Our target is a putative antibiotic biosynthesis monooxygenase from bacteria.

Here is its sequence: MPDDSEPMSGYNGGYVDTKILVTLNMIVRPERRSDLLGAMRGILEPSRVERGCLSYRLYQEVQDENAFVLLEEWKTQKDLESHIRTDNQRQLLAIMDLLSEQYEVKFNTVSHTSGMELIENVLKRVGPR

And here is the starting nanobody, numbered sequentially along the chain: QVQLVESGGGLVQPGGSLRLSCAASGFLIRDNPMTWVRQAPGKGPEWIAVILIRGPIFRTDSTKGRFTISRDNAKNTLYLQMTSLKPEDTALYYCAKLTFIDFKLQIEYRGPGTQVTVSS

Backbone model:
């Protein structure tokens, strides 16, 4: 897509599809950890193949085996909203409600993404003068 | 002992409304996920709606938003408000206490149900 100061021709209202980053942090009861892992296995792959899913991955904290993060990336808000209506999401909500001691979900609209060039540019700079 | 007793069913004309009640004893509905299920003659059971412990609600798409699950924790009672009833809603309606077994929500206890008949 060309990088210019105007939207694509046709002036479609300046709509920009903005990626949504979702983080779900969970602390599970130690006695329910295997239940959470077992249940999540049934949700991960089906969610990954949904339209607009760019990533759907469960992580376990190295220093706290009862702490988990589910990291999701959705191509657009519309794709995320469709996902929220699925049976996979209903199962996830049940897992959160029944197996977690506490949880926190955040929906983040991504306005900008940089890669390694951010680090490289910082490292190339001479210290402040 | 766990008991679930439904009431509020009956004969109603198309377009009508009913509120089903499910009185629970032997456990607290505020501490458990609960559901309404219906079973029409000659068909398998169909879940209608689920209310989770912290309040989130799921509803089946087949009822097109006409049925609303709720609870009164002080009365230990689950409700199903049904509106715009249609003949295809004719079924035995029962409430159930859910539990997490084999990585899924499953019915642990159910009531005997209350019959809803929608007929012109």
């Amino acid at each position: 897509m060309p990088d210019d100061s105007e939207p694509m021709s046709g002036y479609n209202g300046g709509y920009v599809d903005t990626k949504i980053l979702v983080t779900l942090n969970m602390i599970v009861r130690p006695e329910r950890r295997s239940d959470l892992l077992g249940a999540m296995r049934g949700i991960l792959e089906p969610s990954r193949v949904e339209r607009g899913c760019l990533s759907y991955r469960l992580y376990q904290e190295v220093q706290d085996e009862n702490a988990f993060v589910l990291l999701e990336e959705w191509k657009t808000q519309k794709d995320l909203e469709s996902h929220i209506r699925t049976d996979n999401q209903r199962q996830l909500l049940a897992i959160m409600d029944l197996l977690s001691e506490q949880y926190e979900v955040k929906f983040n609209t991504v306005s900008h993404t940089s890669g390694m060039e951010l680090i490289e540019n910082v490292l190339k700079r001479v210290g402040p003068r | 002992q766990v008991q679930l007793v439904e009431s509020g069913g009956g004969l109603v004309q198309p377009g009508g409304s009913l509120r089903l009640s499910c009185a629970a004893s032997g456990f607290l509905i505020r501490d458990n996920p609960m559901t309404w299920v219906r079973q029409a003659p000659g068909k398998g059971p169909e879940w209608i709606a689920v209310i989770l412990i912290r309040g989130p609600i799921f509803r089946t798409d087949s009822t097109k938003g006409r049925f609303t699950i709720s609870r009164d924790n002080a009365k230990n009672t689950l409700y199903l408000q049904m509106t715009s009833l249609k003949p295809e809603d004719t079924a035995l309606y029962y409430c159930a206490k859910l539990t997490f077994i084999d990585f899924k929500l499953q019915i642990e206890y159910r009531g005997p149900g209350t019959q809803v008949t929608v007929s012109s």

The structures and binding effects we'll discuss are all computed predictions, so experiments might tell a different story.

## Design 1: F58Q

With F58Q, predicted binding is essentially unaffected. In the binder's CDR2 loop, F58 rests against target residues R90 and L93. Glutamine gives up L93 but stays against R90 and hydrogen bonds to its backbone, while binder residues R54 and G55 gain polar contacts with target D97. These gains may offset the lost packing. The starting sequence remains our baseline, the design to beat.

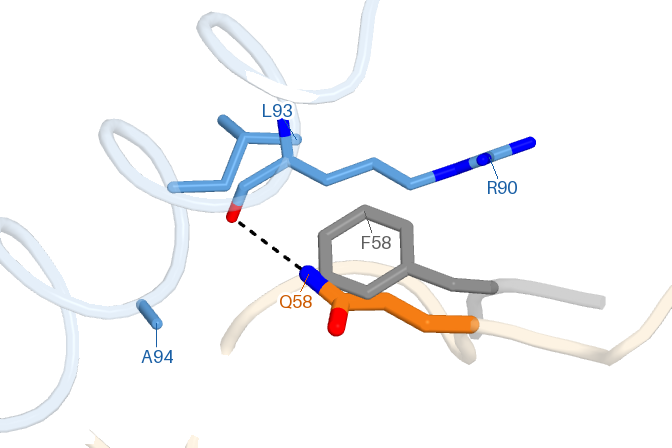
F58Q beside target R90, L93 and A94, with the old side chain in gray, the new one in orange and target residues in blue. Each close-up shows one of several predicted models, with close polar atoms joined by dashes; the description keeps to bonds found in a majority of the models.

## Design 2: L52I

L52I is worth a look, because it is predicted to impair binding. This CDR2 leucine lies against L93 and D97 on a target helix, and with isoleucine the binder can't be placed reliably. Branching closer to the backbone may fit poorly here, though we have no new contacts to check that against. We keep leucine.

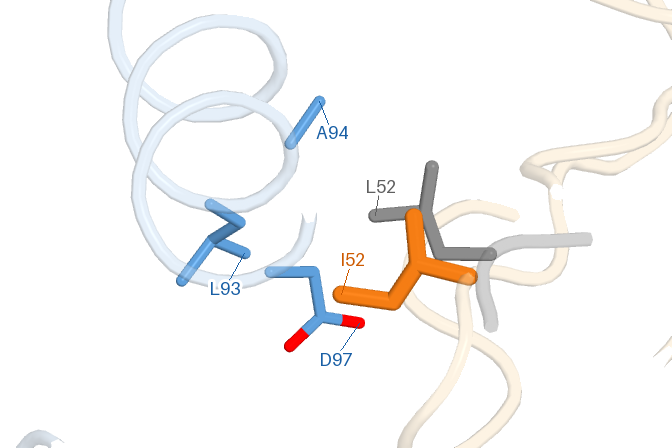
L52I with target residues L93, A94 and D97.

## Design 3: P33V

Under P33V, computed affinity for the target goes up. Proline and valine both touch target L98 from CDR1, so the visible differences lie elsewhere. Binder I53 now leans on target D97, and binder R54 trades packing against D97 for a salt bridge and a hydrogen bond to its backbone. Meanwhile, binder F100 and F103 lose touch with target L98 and A39, respectively. Perhaps replacing the rigid proline lets neighboring CDR2 settle more favorably. P33V joins the baseline.

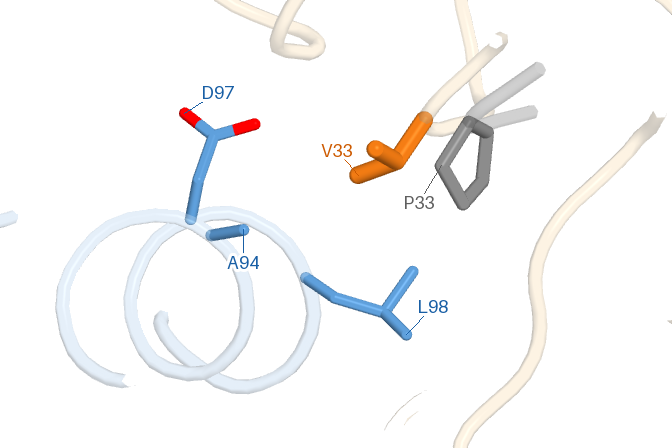
P33V near target A94, D97 and L98.

## Design 4: I53V

Given I53V, modelled binding stays about level. The shorter CDR2 side chain still reaches target L98, and its backbone still hydrogen bonds to target D97. It stops packing against D97, but binder R54 picks up that contact. The extra carbon seems dispensable, but with nothing gained, the baseline keeps isoleucine.

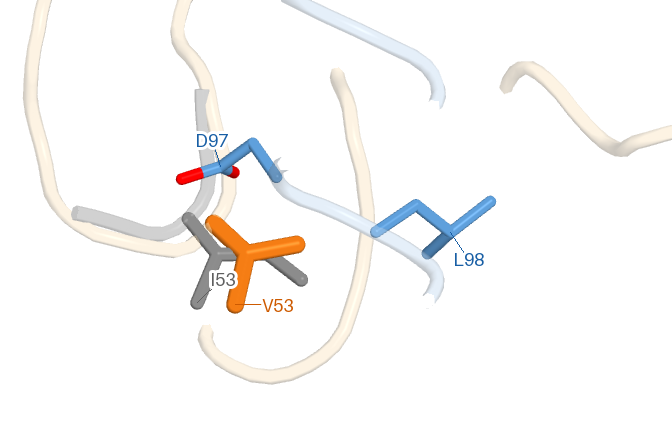
I53V alongside target D97 and L98.

## Design 5: R54N

When it comes to R54N, predicted binding suffers. Consider how much this CDR2 arginine does. It forms a salt bridge with target D97, hydrogen bonds to the target backbone at D97, S100 and E101, and lies against target Y103, while its own backbone also bonds to D97. With asparagine, the binder docks differently, and position 54 meets target Q91 through packing and a hydrogen bond. Asparagine probably lacks the reach and charge to sustain the original network. R54 stays.

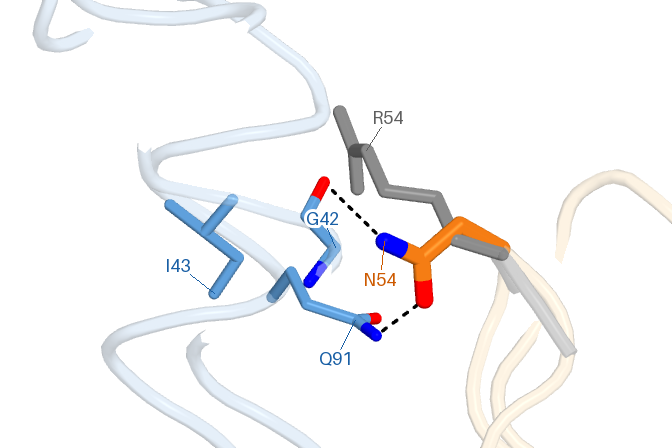
R54N with target G42, I43 and Q91, the old binder overlaid on the new pose.

## Design 6: F100V

F100V deserves a look, because it greatly improves predicted binding. In CDR3, F100 presses against target D35, A39, I95 and L99. Valine retains the hydrophobic pair, I95 and L99, while binder L105 shifts from target A94 to Q91. The contacts alone don't explain so large a gain, though the ring may have been too bulky for this spot. Our baseline now carries P33V and F100V.

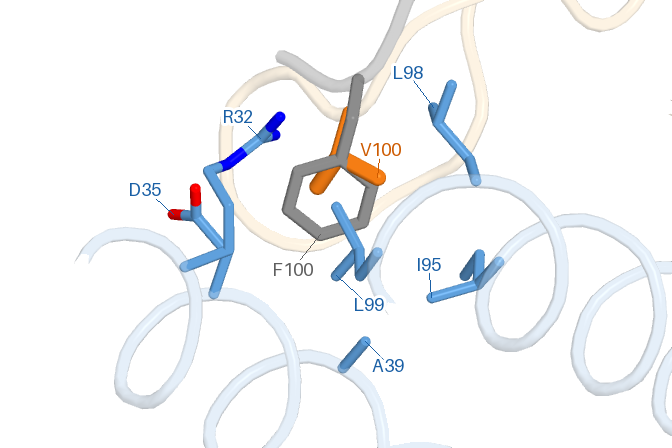
F100V among target R32, D35, A39, I95, L98 and L99.

## Design 7: R54E

Under R54E, expected affinity goes down sharply. Arginine paired with target D97 and donated hydrogen bonds to the nearby backbone, whereas the glutamate variant finds no dependable binding position. A likely reason is that glutamate can't donate those bonds and would bring a negative charge toward D97. The baseline is unchanged.

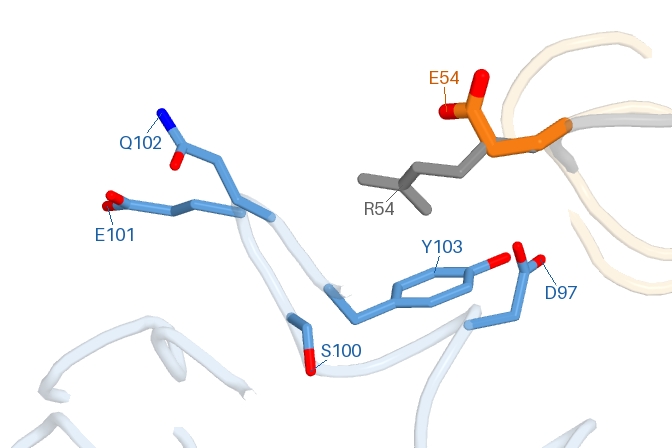
R54E placed on the earlier design's pose, beside target D97 and S100 through Y103.

## Design 8: R54M

Given R54M, modelled binding drops steeply. Methionine is long and flexible, but it can reproduce neither arginine's salt bridge to target D97 nor its side-chain hydrogen bonds. Again, no trustworthy arrangement of the complex emerges. Length alone appears insufficient, and we keep arginine.

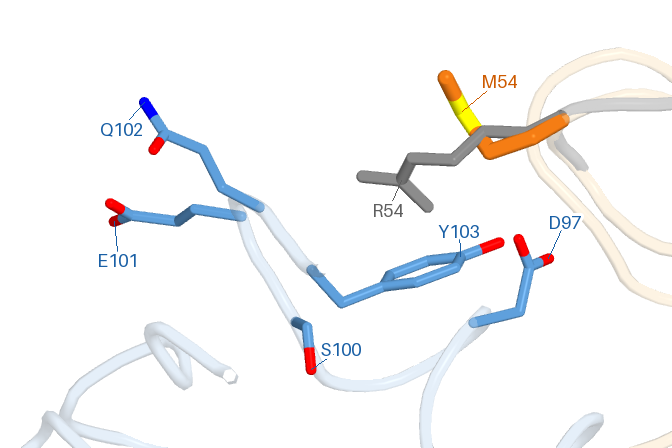
R54M superimposed on the earlier design's pose, with target D97 and S100 through Y103.

## Design 9: R59Q

As for R59Q, predicted binding is largely unaffected. This CDR2 arginine only grazes target R90, and glutamine does the same. You might expect removing a positive charge near another to help, but the two are probably too loosely associated for it to matter. The baseline stands.

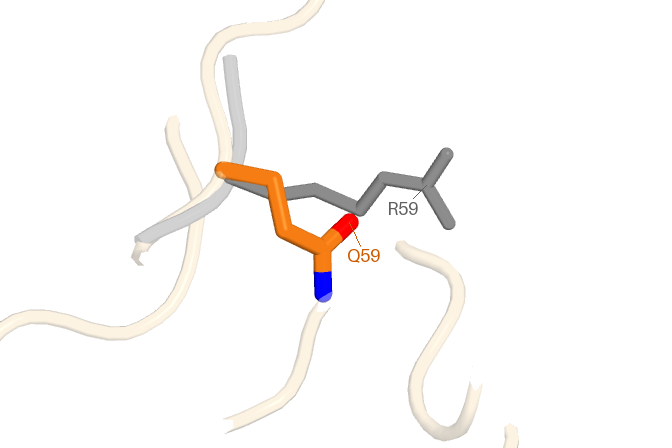
R59Q, with no target residue near enough to draw.

## Design 10: V33M

V33M merits a look, because it weakens computed binding. Valine touches only target L98, while methionine reaches A94 and D97 as well. Over in CDR3, however, binder V100 loses target I95. The larger side chain may gain its contacts at the expense of the overall fit. We stay with valine.

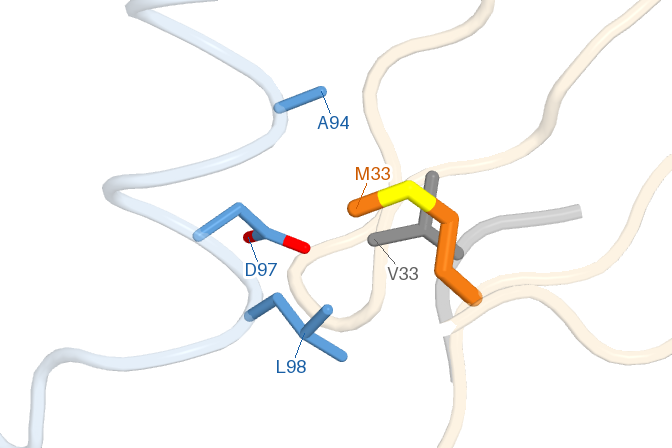
V33M next to target A94, D97 and L98.

## Design 11: P56L

Under P56L, predicted affinity goes up. This CDR2 proline has no consistent contact with the target, and leucine merely brushes target L93, while binder L105 loses target Q91. Those contacts don't account for the improvement, although removing proline might relax the loop. We carry P56L forward with P33V and F100V.

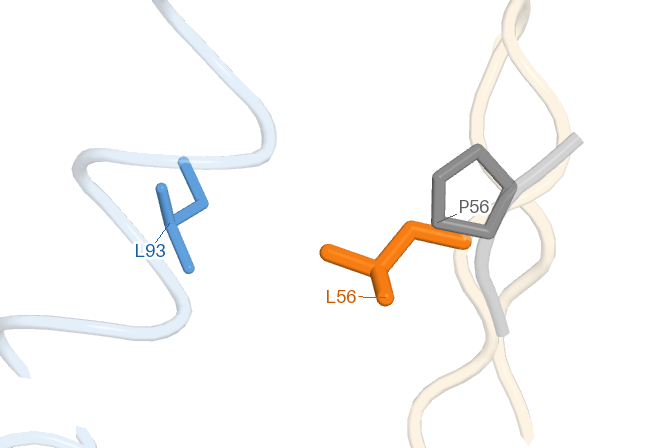
P56L and target residue L93.

## Design 12: L52Y

Given L52Y, binding is expected to drop substantially. In this baseline, L52 sits against target A94 and D97. Tyrosine keeps both, adds target L93 and hydrogen bonds to the backbone of target R90, and binder L56 and L105 gain packing too. But the backbone of binder R54 loses its bond to target D97, and binder V100 parts from target D35 and I95. The ring plausibly pushes more valuable contacts apart, so leucine stays.

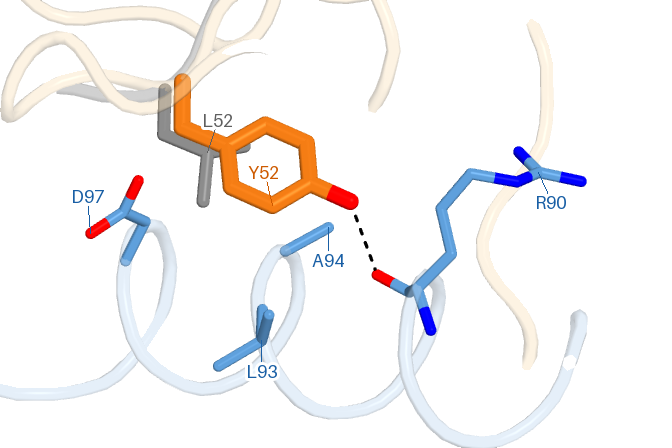
L52Y among target R90, L93, A94 and D97.

## Design 13: L105N

In the case of L105N, modelled binding suffers badly. This CDR3 leucine now rests on target I95, whereas asparagine makes no lasting contact. Binder V100 also loses target D35, although framework residue W47 gains contact with target R90. A shorter, polar side chain probably leaves the hydrophobic I95 poorly covered. We retain L105.

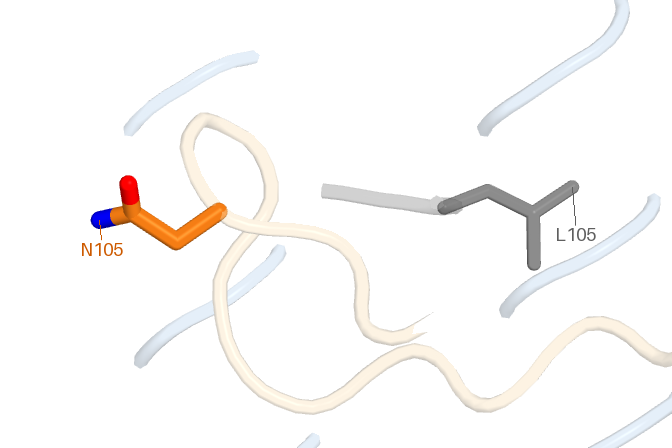
L105N with the old binder overlaid on the new pose and no target residue close enough to show.

## Design 14: I53E

I53E is worth examining, because it severely impairs predicted binding. Isoleucine nestles against target D97 and L98, with its backbone bonded to D97. Glutamate instead forms a salt bridge with target R90, in a different binding arrangement. An acid presumably sits badly between an aspartate and a leucine, and the new charge pair doesn't appear to compensate. The baseline keeps I53.

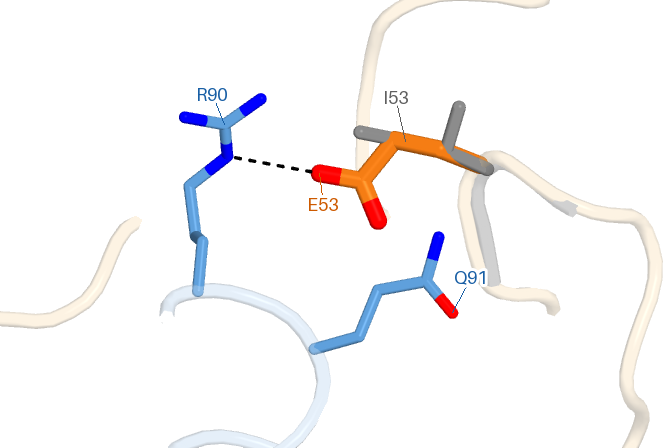
I53E with target R90 and Q91, the old binder superimposed on the new pose.

## Design 15: R59Y

Under R59Y, computed affinity holds roughly steady. Tyrosine, like arginine and glutamine, only skims target R90. Such different side chains behaving alike suggests that this position contributes little. We leave it as arginine.

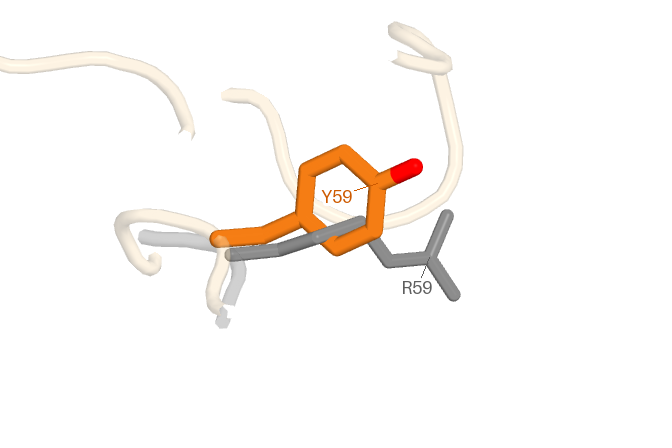
R59Y, with no target residue within drawing distance.

## Design 16: V100E

Given V100E, predicted binding drops. In the current baseline, valine contacts target D35, I95 and L99. Glutamate preserves these and adds a salt bridge to target R32. Elsewhere, binder D61 pairs with target R90, and binder F103 regains target A39. Yet the new carboxylate lies close to the negatively charged D35. That repulsion, plus the cost of placing a charge against hydrophobic residues, may outweigh the gains. Valine stays.

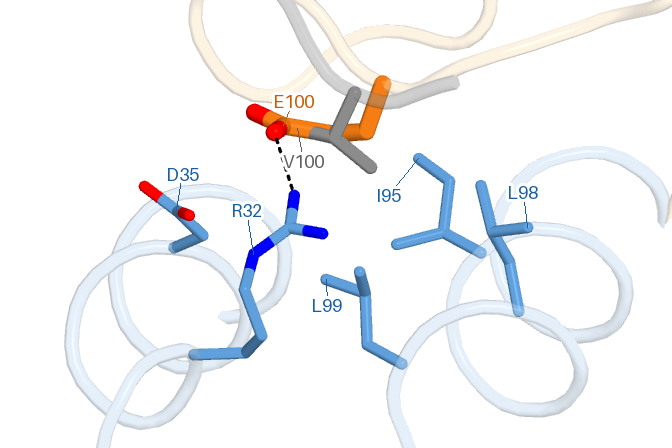
V100E among target R32, D35, I95, L98 and L99.

## Design 17: R54K

With R54K, modelled binding suffers. Lysine keeps the positive charge, the contact with target Y103 and the bond from its own backbone to target D97. It loses the salt bridge and the hydrogen bonds to the target backbone at D97, S100 and E101. Arginine's broad guanidinium group seems able to serve several partners in a way lysine's amine cannot, so the baseline keeps it.

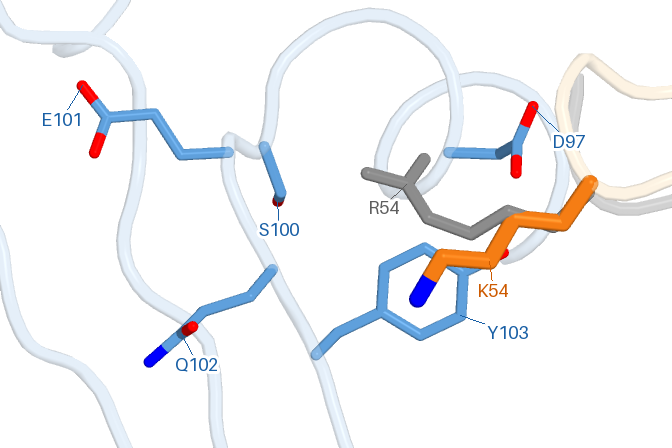
R54K beside target D97 and S100 through Y103.

## What the predictions favor

Our best design combines P33V, P56L and F100V. It has a confidently modelled interface and is predicted to bind far better than the starting nanobody.

Here is its sequence: QVQLVESGGGLVQPGGSLRLSCAASGFLIRDNVMTWVRQAPGKGPEWIAVILIRGLIFRTDSTKGRFTISRDNAKNTLYLQMTSLKPEDTALYYCAKLTVIDFKLQIEYRGPGTQVTVSS

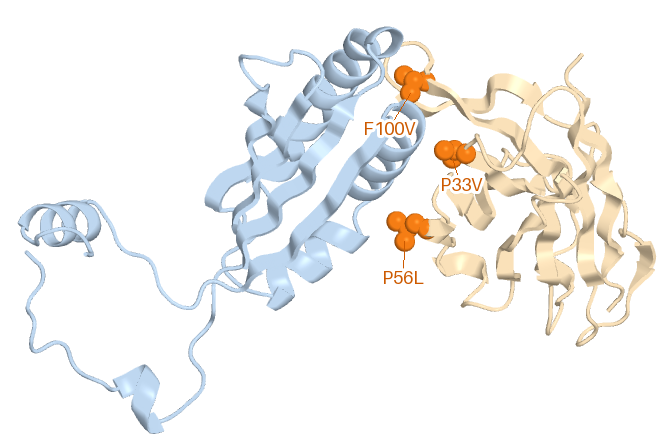
The whole final complex, with the target in pale blue, the binder in pale orange and the side chains changed by P33V, P56L and F100V as orange spheres.

So what does this target want? The predictions favor a polar anchor surrounded by well-fitted hydrophobic side chains. The anchor is binder R54, which engages target D97, the backbone of S100 and E101, and Y103. Every replacement tried there falls short, even lysine.

Around it, they favor leucine at binder position 52 against target A94 and D97, isoleucine or valine at 53, and valine at 33, the latter two positions meeting target L98. In CDR3, they favor compact V100 against target I95 and L99, with binder L105 also covering I95. Binder F103 contacts target D35 and G38, though its importance is untested. Leucine is preferred to proline at binder position 56, while 58 tolerates glutamine and 59 accepts varied chemistry.

The predictions argue against extra bulk at binder positions 33, 52 and 100, isoleucine at 52, acids at 53, 54 and 100, and a small polar residue at 105. On this surface, added contacts seem to matter less than keeping the anchor and the hydrophobic fit intact together.